Nanobody substitutions against ribosomal protein bS6

The target is the bacterial small ribosomal subunit protein bS6: MSTRRLYETTYIINAALEDAEIEESIARISEYIVQHGGTIQELNRWGRRRMAYPIKKKYNGYYVHCIFEAPPSSIPVIDRYLILDDSVLRHLTLQLSERLIEYRTQRMAAPTEQPAEVSAEKAPAEQATQE

The starting binder is a nanobody, numbered sequentially along its chain: QVQLQESGGGLVQAGGSLRLSCAAAGRPLSDYDIGWFRQAPGKEREFVGTMLAGGGITYYADSVKGRFIISRDNAKNTVYLQMNSLKPEDTAVYYCAADDLNILDGPATVYWGQGTQVTVSS

Computed backbone of the complex, before any changes:
């Protein structure tokens, strides 16, 4: 446990759950992170959003964004928990390294590109997307 | 879905200080990576600094490290760029940008402000 690194996990909770159940899921996940060596620095409830593509016929999810510090050895354990949690539709955990930060700033600086076109075939609801 | 407006630019003498604001309407800025960029006449837009989503981590270009500080006021939904020890080479139009990460769903969508002019006289 000599090294601690900064991580970001973004997870999507089933938006069909009641608000109380969503809060229970957030609390459960946060507690698991802490119990397995994590120190949560930021927890942001991004709220209900339309997903870019449906997951198991669900078009909306409740997005949660969490920044935490942990030993790298904790990450596989935390990730497995998120995979197995029935309330979680998707997640992605990334190390917030200098390389990732540089990538994000370079992406932000790049000339804006529109997606060549709406990428979903017959995309549902043709959101005239304002990107 | 965020609209950004920079303010606080102006004329300042070398060695002086200026604070820029990037105020947002719509979603909270804490949901986005926030970047400050600048563009001098005849040059390409260059990175100044960023504050990652959630707000705890900042990263700066080498040319401004130790002189510029990014901060955030969540109650006002505003990100600031405090610019100290200004030099003539800091003269530029300054832009804020918000990157709607979309890290689970594909390419990012970046929203830009209109820019605010900073002029540093010697």
């Amino acid at each position: 446990m000599s090294t601690r690194r900064l991580y970001e996990t973004t997870y999507i909770i089933n938006a069909a759950l009641e608000d109380a159940e969503i809060e229970e899921s957030i609390a459960r996940i946060s507690e698991y992170i802490v119990q397995h060596g994590g120190t949560i620095q930021e927890l942001n409830r991004w709220g209900r959003r339309r997903m870019a593509y449906p997951i198991k016929k669900k078009y909306n999810g409740y997005y949660v964004h969490c920044i935490f510090e942990a030993p790298p050895s904790s990450i596989p354990v935390i990730d497995r928990y998120l995979i197995l949690d029935d309330s979680v539709l998707r997640h992605l955990t990334l190390q917030l390294s200098e390389r990732l930060i540089e990538y994000r700033t370079q992406r932000m600086a790049a000339p804006t590109e529109q997606p060549a076109e709406v990428s979903a075939e017959k995309a549902p609801a043709e959101q005239a997307t304002q990107e | 879905q965020v609209q950004l407006q920079e303010s606080g630019g102006g004329l300042v003498q070398a060695g002086g200080s200026l604070r820029l604001s990037c105020a947002a309407a719509g979603r909270p800025l804490s949901d986005y990576d926030i970047g400050w960029f600048r563009q001098a006449p005849g040059k390409e837009r260059e990175f100044v600094g960023t504050m990652l989503a959630g707000g705890g981590i900042t990263y700066y270009a080498d040319s401004v490290k130790g002189r510029f500080i990014i901060s955030r006021d969540n109650a006002k939904n505003t990100v600031y760029l405090q610019m100290n020890s200004l030099k003539p080479e800091d003269t530029a139009v300054y832009y804020c940008a918000a990157d709607d990460l979309n890290i689970l769903d594909g390419p990012a969508t970046v929203y830009w402000g209109q820019g605010t002019q900073v002029t540093v006289s010697s």

Every structure and binding outcome here is a prediction from a computed model, not a measurement.

Round 1. Q: What is the predicted binding outcome of changing the binder's aspartate 33 to methionine, in CDR1?

A: An improvement. Asp33 forms a salt bridge with Arg104 on the target's helix, whereas methionine lies against both Arg104 and Met108. Nonpolar contact seems to suit this spot better than charge pairing, although the binder's Gly55 and Gly56 also gain backbone hydrogen bonds to target Glu42. This design becomes the current lead.

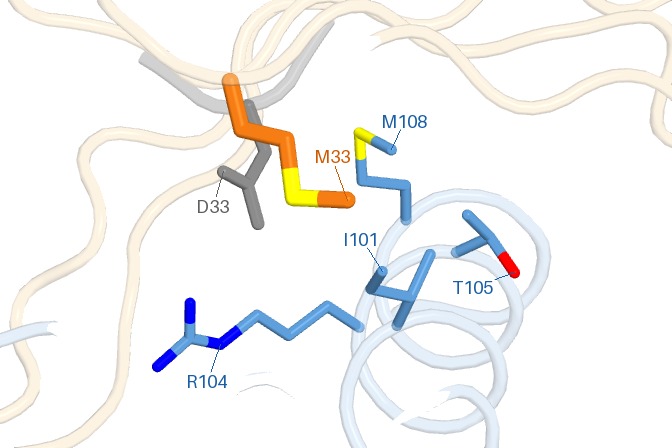
Aspartate 33 to methionine near target Arg104 and Met108, with the old side chain gray, the new one orange and target residues blue. Throughout, dashed lines are the polar contacts of just the one model drawn; only those that persist from model to model count as bonds in the text.

Round 2. Q: With aspartate 99 to serine and valine 110 to leucine, both in CDR3, is predicted binding better, worse or the same as the current lead's?

A: Far worse. In the lead, Asp99 pairs with target Arg107, and both original residues touch target Met108. The variant cannot be placed reliably on the target, so neither substitution can be singled out. Both are dropped.

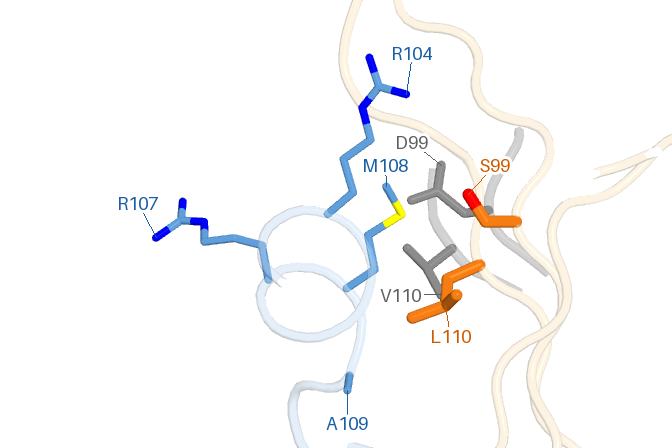
Aspartate 99 to serine and valine 110 to leucine, with target Arg107 and Met108.

Round 3. Q: Does aspartate 99 to leucine give better predicted affinity than the current lead has?

A: Yes, better affinity. Leucine gives up the salt bridge to target Arg107, keeps contact with Met108 and adds Arg104. It probably extends the nonpolar patch that the binder's Met33 forms, since an arginine's hydrocarbon stem makes a good packing surface. Leu99 joins the lead.

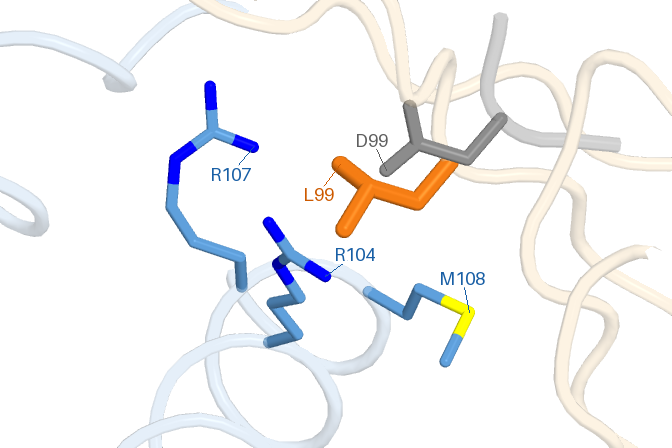
Aspartate 99 to leucine, with target Arg104, Arg107 and Met108.

Round 4. Q: What is the predicted outcome of alanine 53 to proline in CDR2, together with leucine 101 to alanine in CDR3?

A: An improvement. Proline settles against His65 on a target strand, which alanine only grazes, and may stiffen CDR2. Ala101 largely relinquishes leucine's contacts with target Trp46 and Arg104. Their separate contributions are unknown, and both enter the lead.

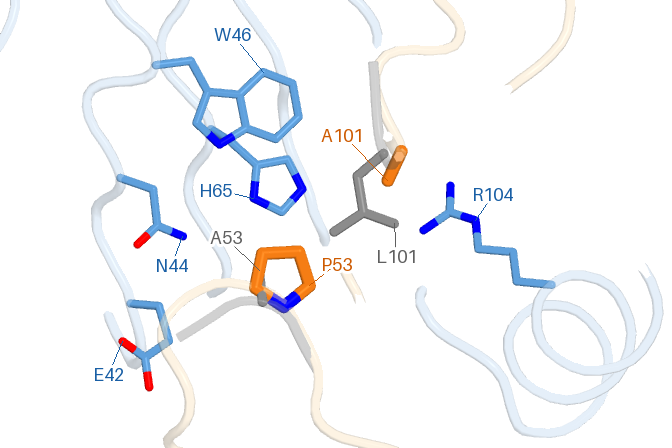
Alanine 53 to proline and leucine 101 to alanine, with target Trp46, His65 and Arg104.

Round 5. Q: Is a variant with proline 53 to alanine and, in CDR3, asparagine 102 to leucine predicted to bind better, worse or the same?

A: Far worse. Ala53 loses the close fit against target His65. Leu102 keeps asparagine's contacts with target Trp46 and Tyr63 and adds Arg49. Losing proline may matter, but the pairing leaves that unproven. The lead stays.

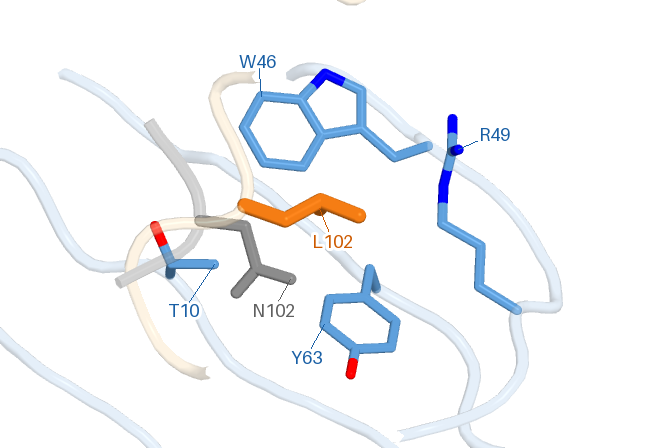
Asparagine 102 to leucine, with target Trp46, Arg49 and Tyr63.

Round 6. Q: Does glycine 54 to tyrosine in CDR2, combined with leucine 99 to glutamate, raise predicted affinity?

A: No, much poorer affinity. Tyrosine reaches target Asn44 and Trp46, while glutamate trades contact with Arg104 for a salt bridge to Arg107. The binder shifts, and its Leu52 and Pro53 come away from target Ile67 and His65. Either substitution could be responsible, and neither is kept.

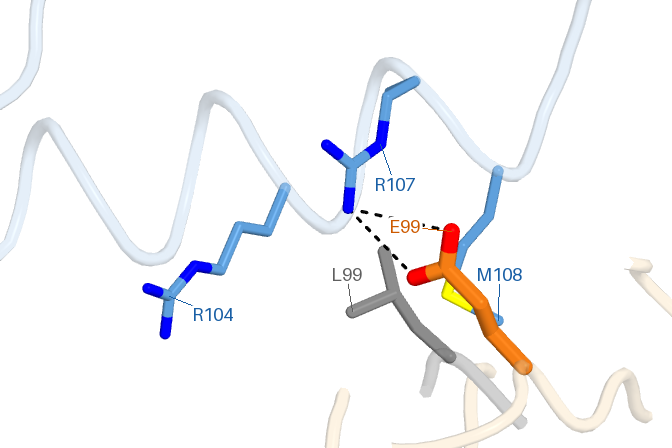
Leucine 99 to glutamate, with target Arg104, Arg107 and Met108.

Round 7. Q: What is the predicted outcome of glycine 54 to alanine alone?

A: A large reduction. Glycine only skims target Glu42 and Asn44. Alanine presses against Glu42, and the binder's Asp31 and Ala97 lose touch with target Trp46 and Met108. So large a cost for a methyl group suggests that the loop needs glycine's small size or backbone freedom. Gly54 stays.

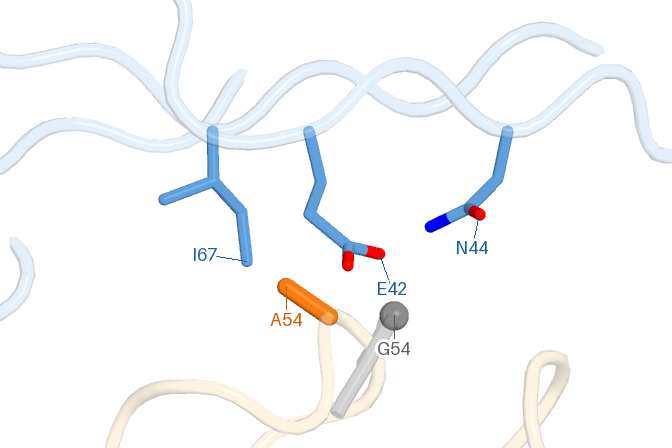
Glycine 54 to alanine, with target Glu42, Asn44 and Ile67.

Round 8. Q: With glycine 54 to arginine, is predicted binding better, worse or the same?

A: Far worse. Arginine could in principle pair with target Glu42, but the model finds no dependable binding arrangement. This fits the inference that position 54 tolerates side chains poorly. The lead is unchanged.

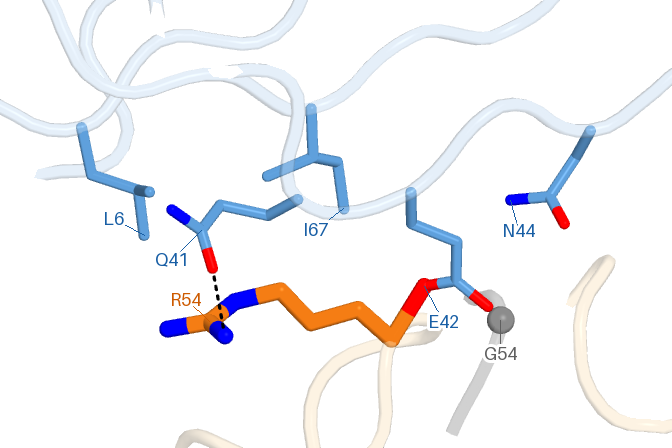
Glycine 54 to arginine, with target Gln41, Glu42 and Asn44.

Round 9. Q: Does leucine 99 to glycine give better predicted affinity?

A: No, much poorer affinity. Glycine loses target Arg104 and hardly reaches Met108, and the binder's Thr50 and Ala97 also lose their helix contacts. Leucine's nonpolar bulk appears to help seat the binder on this helix, and it is retained.

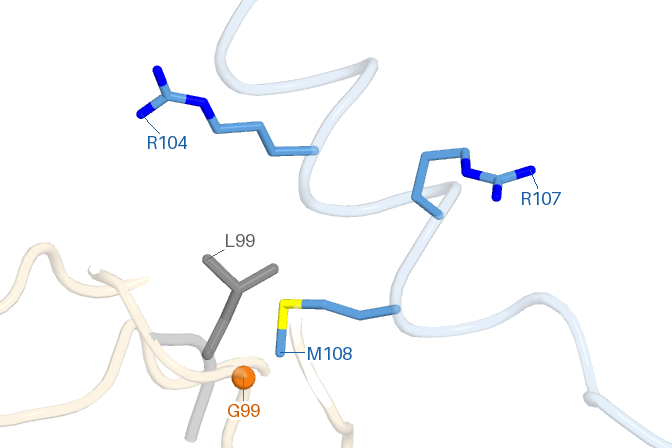
Leucine 99 to glycine, with target Arg104, Arg107 and Met108.

Round 10. Q: What is the predicted outcome of proline 53 to alanine plus leucine 99 to glutamate?

A: A large reduction. Ala53 leaves target His65 and merely brushes Trp46. Glu99 forms a salt bridge with target Arg107 but gives up Arg104 and Met108. The result is consistent with a preference for nonpolar contact at 99, though the two effects cannot be separated. Both are discarded.

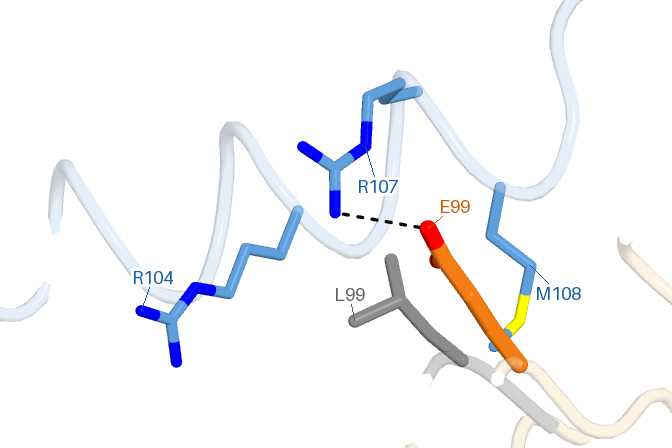
Leucine 99 to glutamate beside target Arg104, Arg107 and Met108.

Round 11. Q: With glycine 55 to arginine in CDR2 and leucine 104 to isoleucine in CDR3, is predicted binding better, worse or the same?

A: Far worse. Gly55 makes only slight contact with target Glu42, whereas arginine hydrogen-bonds to Gln41 and, through a backbone bond, to Glu42. Ile104 keeps leucine's contacts with target Thr10, Ile12, Arg90, His91 and Leu92 and adds Tyr63, but loses the backbone hydrogen bond to Arg90. The cost cannot be assigned to either, and the lead stands.

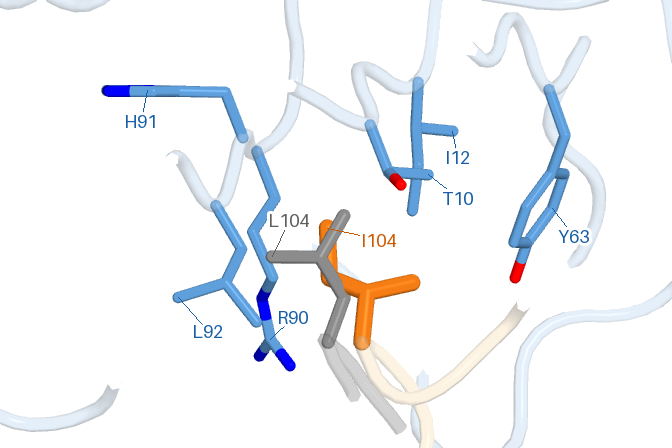
Leucine 104 to isoleucine, with target Thr10, Ile12, Tyr63, Arg90, His91 and Leu92.

Round 12. Q: Does glycine 55 to methionine improve predicted affinity?

A: No, much poorer affinity. Methionine rests against target Gln41 and Glu42, with a backbone hydrogen bond to the latter. However, the binder moves, losing contacts at target Ile67, Thr105 and Met108. A side chain here may disturb how CDR2 sits, so Gly55 remains.

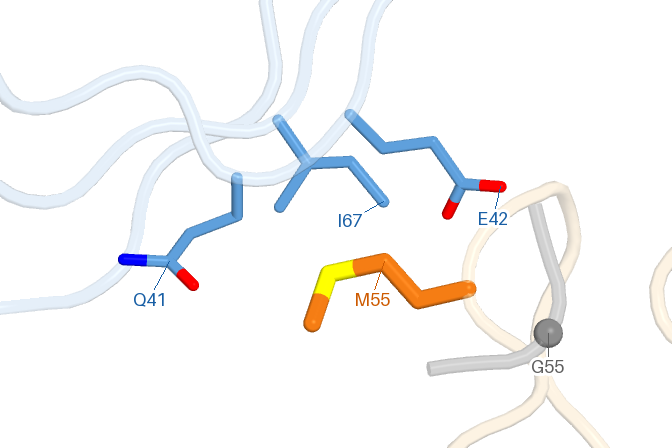
Glycine 55 to methionine, with target Gln41, Glu42 and Ile67.

Round 13. Q: What is the predicted outcome of methionine 33 to glycine with glycine 56 to lysine, in CDR2?

A: A large reduction. Gly33 abandons target Arg104 and scarcely meets Met108. Lys56 keeps the backbone hydrogen bond to target Glu42 and leans against that residue, and the binder repositions. Either the thinned helix patch or the added CDR2 bulk could be the cause. Neither goes forward.

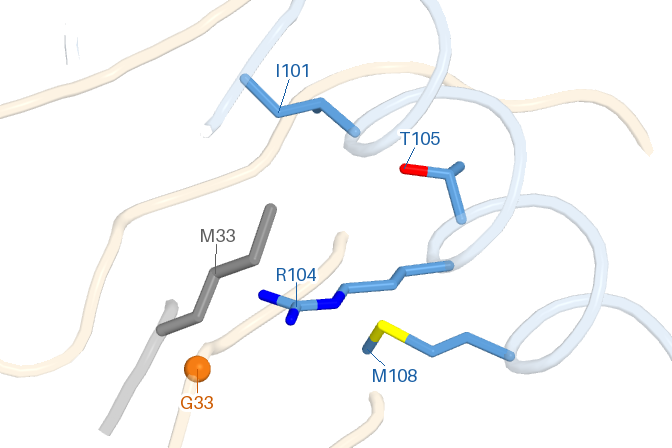
Methionine 33 to glycine, with target Arg104, Thr105 and Met108.

Round 14. Q: With aspartate 31 to methionine in CDR1, is predicted binding better, worse or the same?

A: About the same. Methionine keeps aspartate's contact with target Trp46 and adds Arg49, while new backbone hydrogen bonds to Trp46 and Glu42 appear elsewhere. These additions bring no clear gain, suggesting a tolerant position. The lead keeps Asp31.

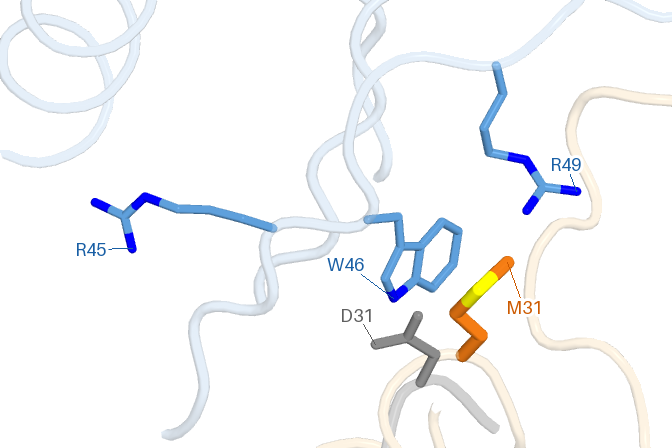
Aspartate 31 to methionine, with target Arg45, Trp46 and Arg49.

Round 15. Q: Does glycine 35 to tyrosine, in CDR1, give better predicted affinity?

A: No, much poorer affinity. Glycine only just reaches target Met108, whereas tyrosine contacts both Thr105 and Met108. The binder shifts and its Met33 loses target Arg104 and Met108, so the ring probably crowds an already filled patch. Gly35 is kept.

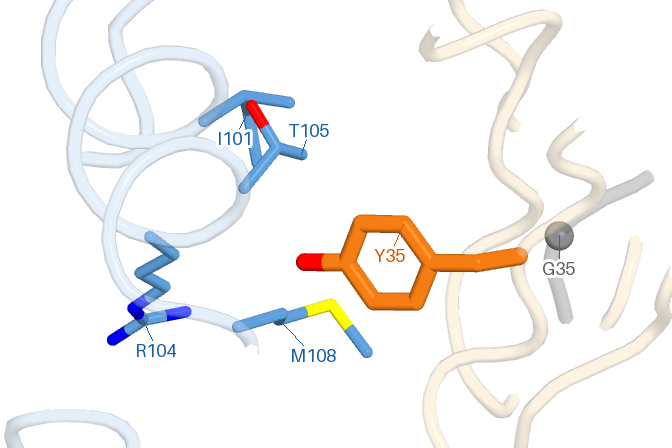
Glycine 35 to tyrosine, with target Arg104, Thr105 and Met108.

Round 16. Q: What is the predicted outcome of isoleucine 103 to arginine, in CDR3?

A: A reduction. Isoleucine sits against Leu92 on a target strand, while arginine finds no lasting partner. A charged side chain is probably a poor match for this nonpolar spot. Ile103 stays.

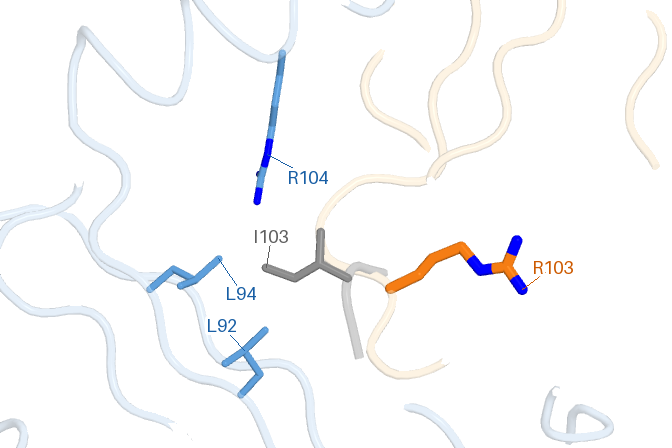
Isoleucine 103 to arginine, with target Leu92, Leu94 and Arg104.

Round 17. Q: With glycine 55 to tyrosine, is predicted binding better, worse or the same?

A: Far worse. Tyr55 makes a backbone hydrogen bond to target Glu42, but its ring finds nothing to rest on, and the binder's Thr50 loses target Thr105. These contacts hardly explain so large a drop, although it matches the other replacements of Gly55. The substitution is dropped.

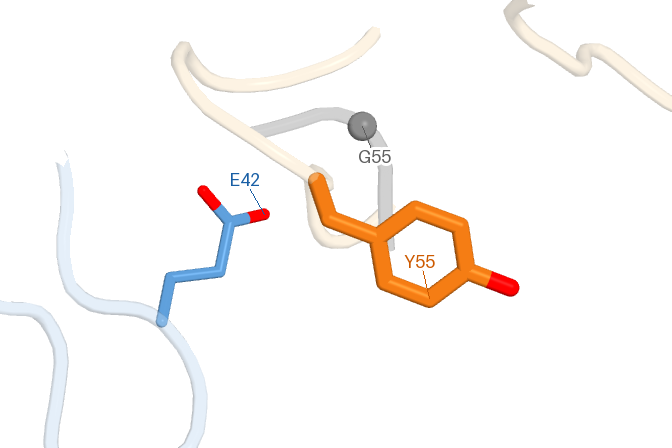
Glycine 55 to tyrosine, with target Glu42.

The best design is the lead from round 4, carrying aspartate 33 to methionine, alanine 53 to proline, aspartate 99 to leucine and leucine 101 to alanine. It is predicted to bind far better than the starting design, with a confidently modelled interface.

Its sequence is: QVQLQESGGGLVQAGGSLRLSCAAAGRPLSDYMIGWFRQAPGKEREFVGTMLPGGGITYYADSVKGRFIISRDNAKNTVYLQMNSLKPEDTAVYYCAALDANILDGPATVYWGQGTQVTVSS

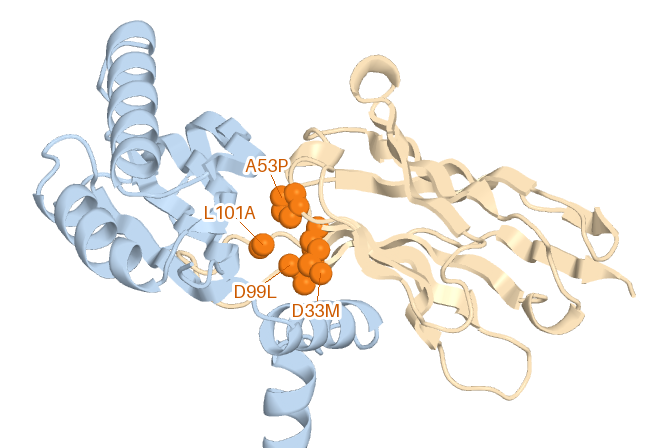
The final complex, with the target pale blue, the binder pale orange and the side chains that differ from the start as orange spheres.

On the target's helix, the predictions favor nonpolar coverage of Arg104 and Met108. The binder's Met33 and Leu99 each outperform a salt-bridging aspartate, and its Phe37, Val110 and Trp112 also contact Met108.

On the target's strands, the favored design places nonpolar Leu52 against Ile67, Pro53 against His65, Ile103 against Leu92, and Leu104 among Thr10, Ile12 and Arg90 to Leu92. Pro53 and Ala101 are supported only as a pair. Polar contacts remain too, with binder Asp100 pairing with target Arg49 and binder Asp105 hydrogen-bonding to target Ala52 and Tyr63, though neither aspartate is varied.

The predictions argue against replacing the binder's Gly54 or Gly55 beside target Glu42, adding an aromatic ring at 35, removing the side chain at 99, or putting arginine at 103. Extra contacts at one position appear to be worth little when they unseat the rest of the interface.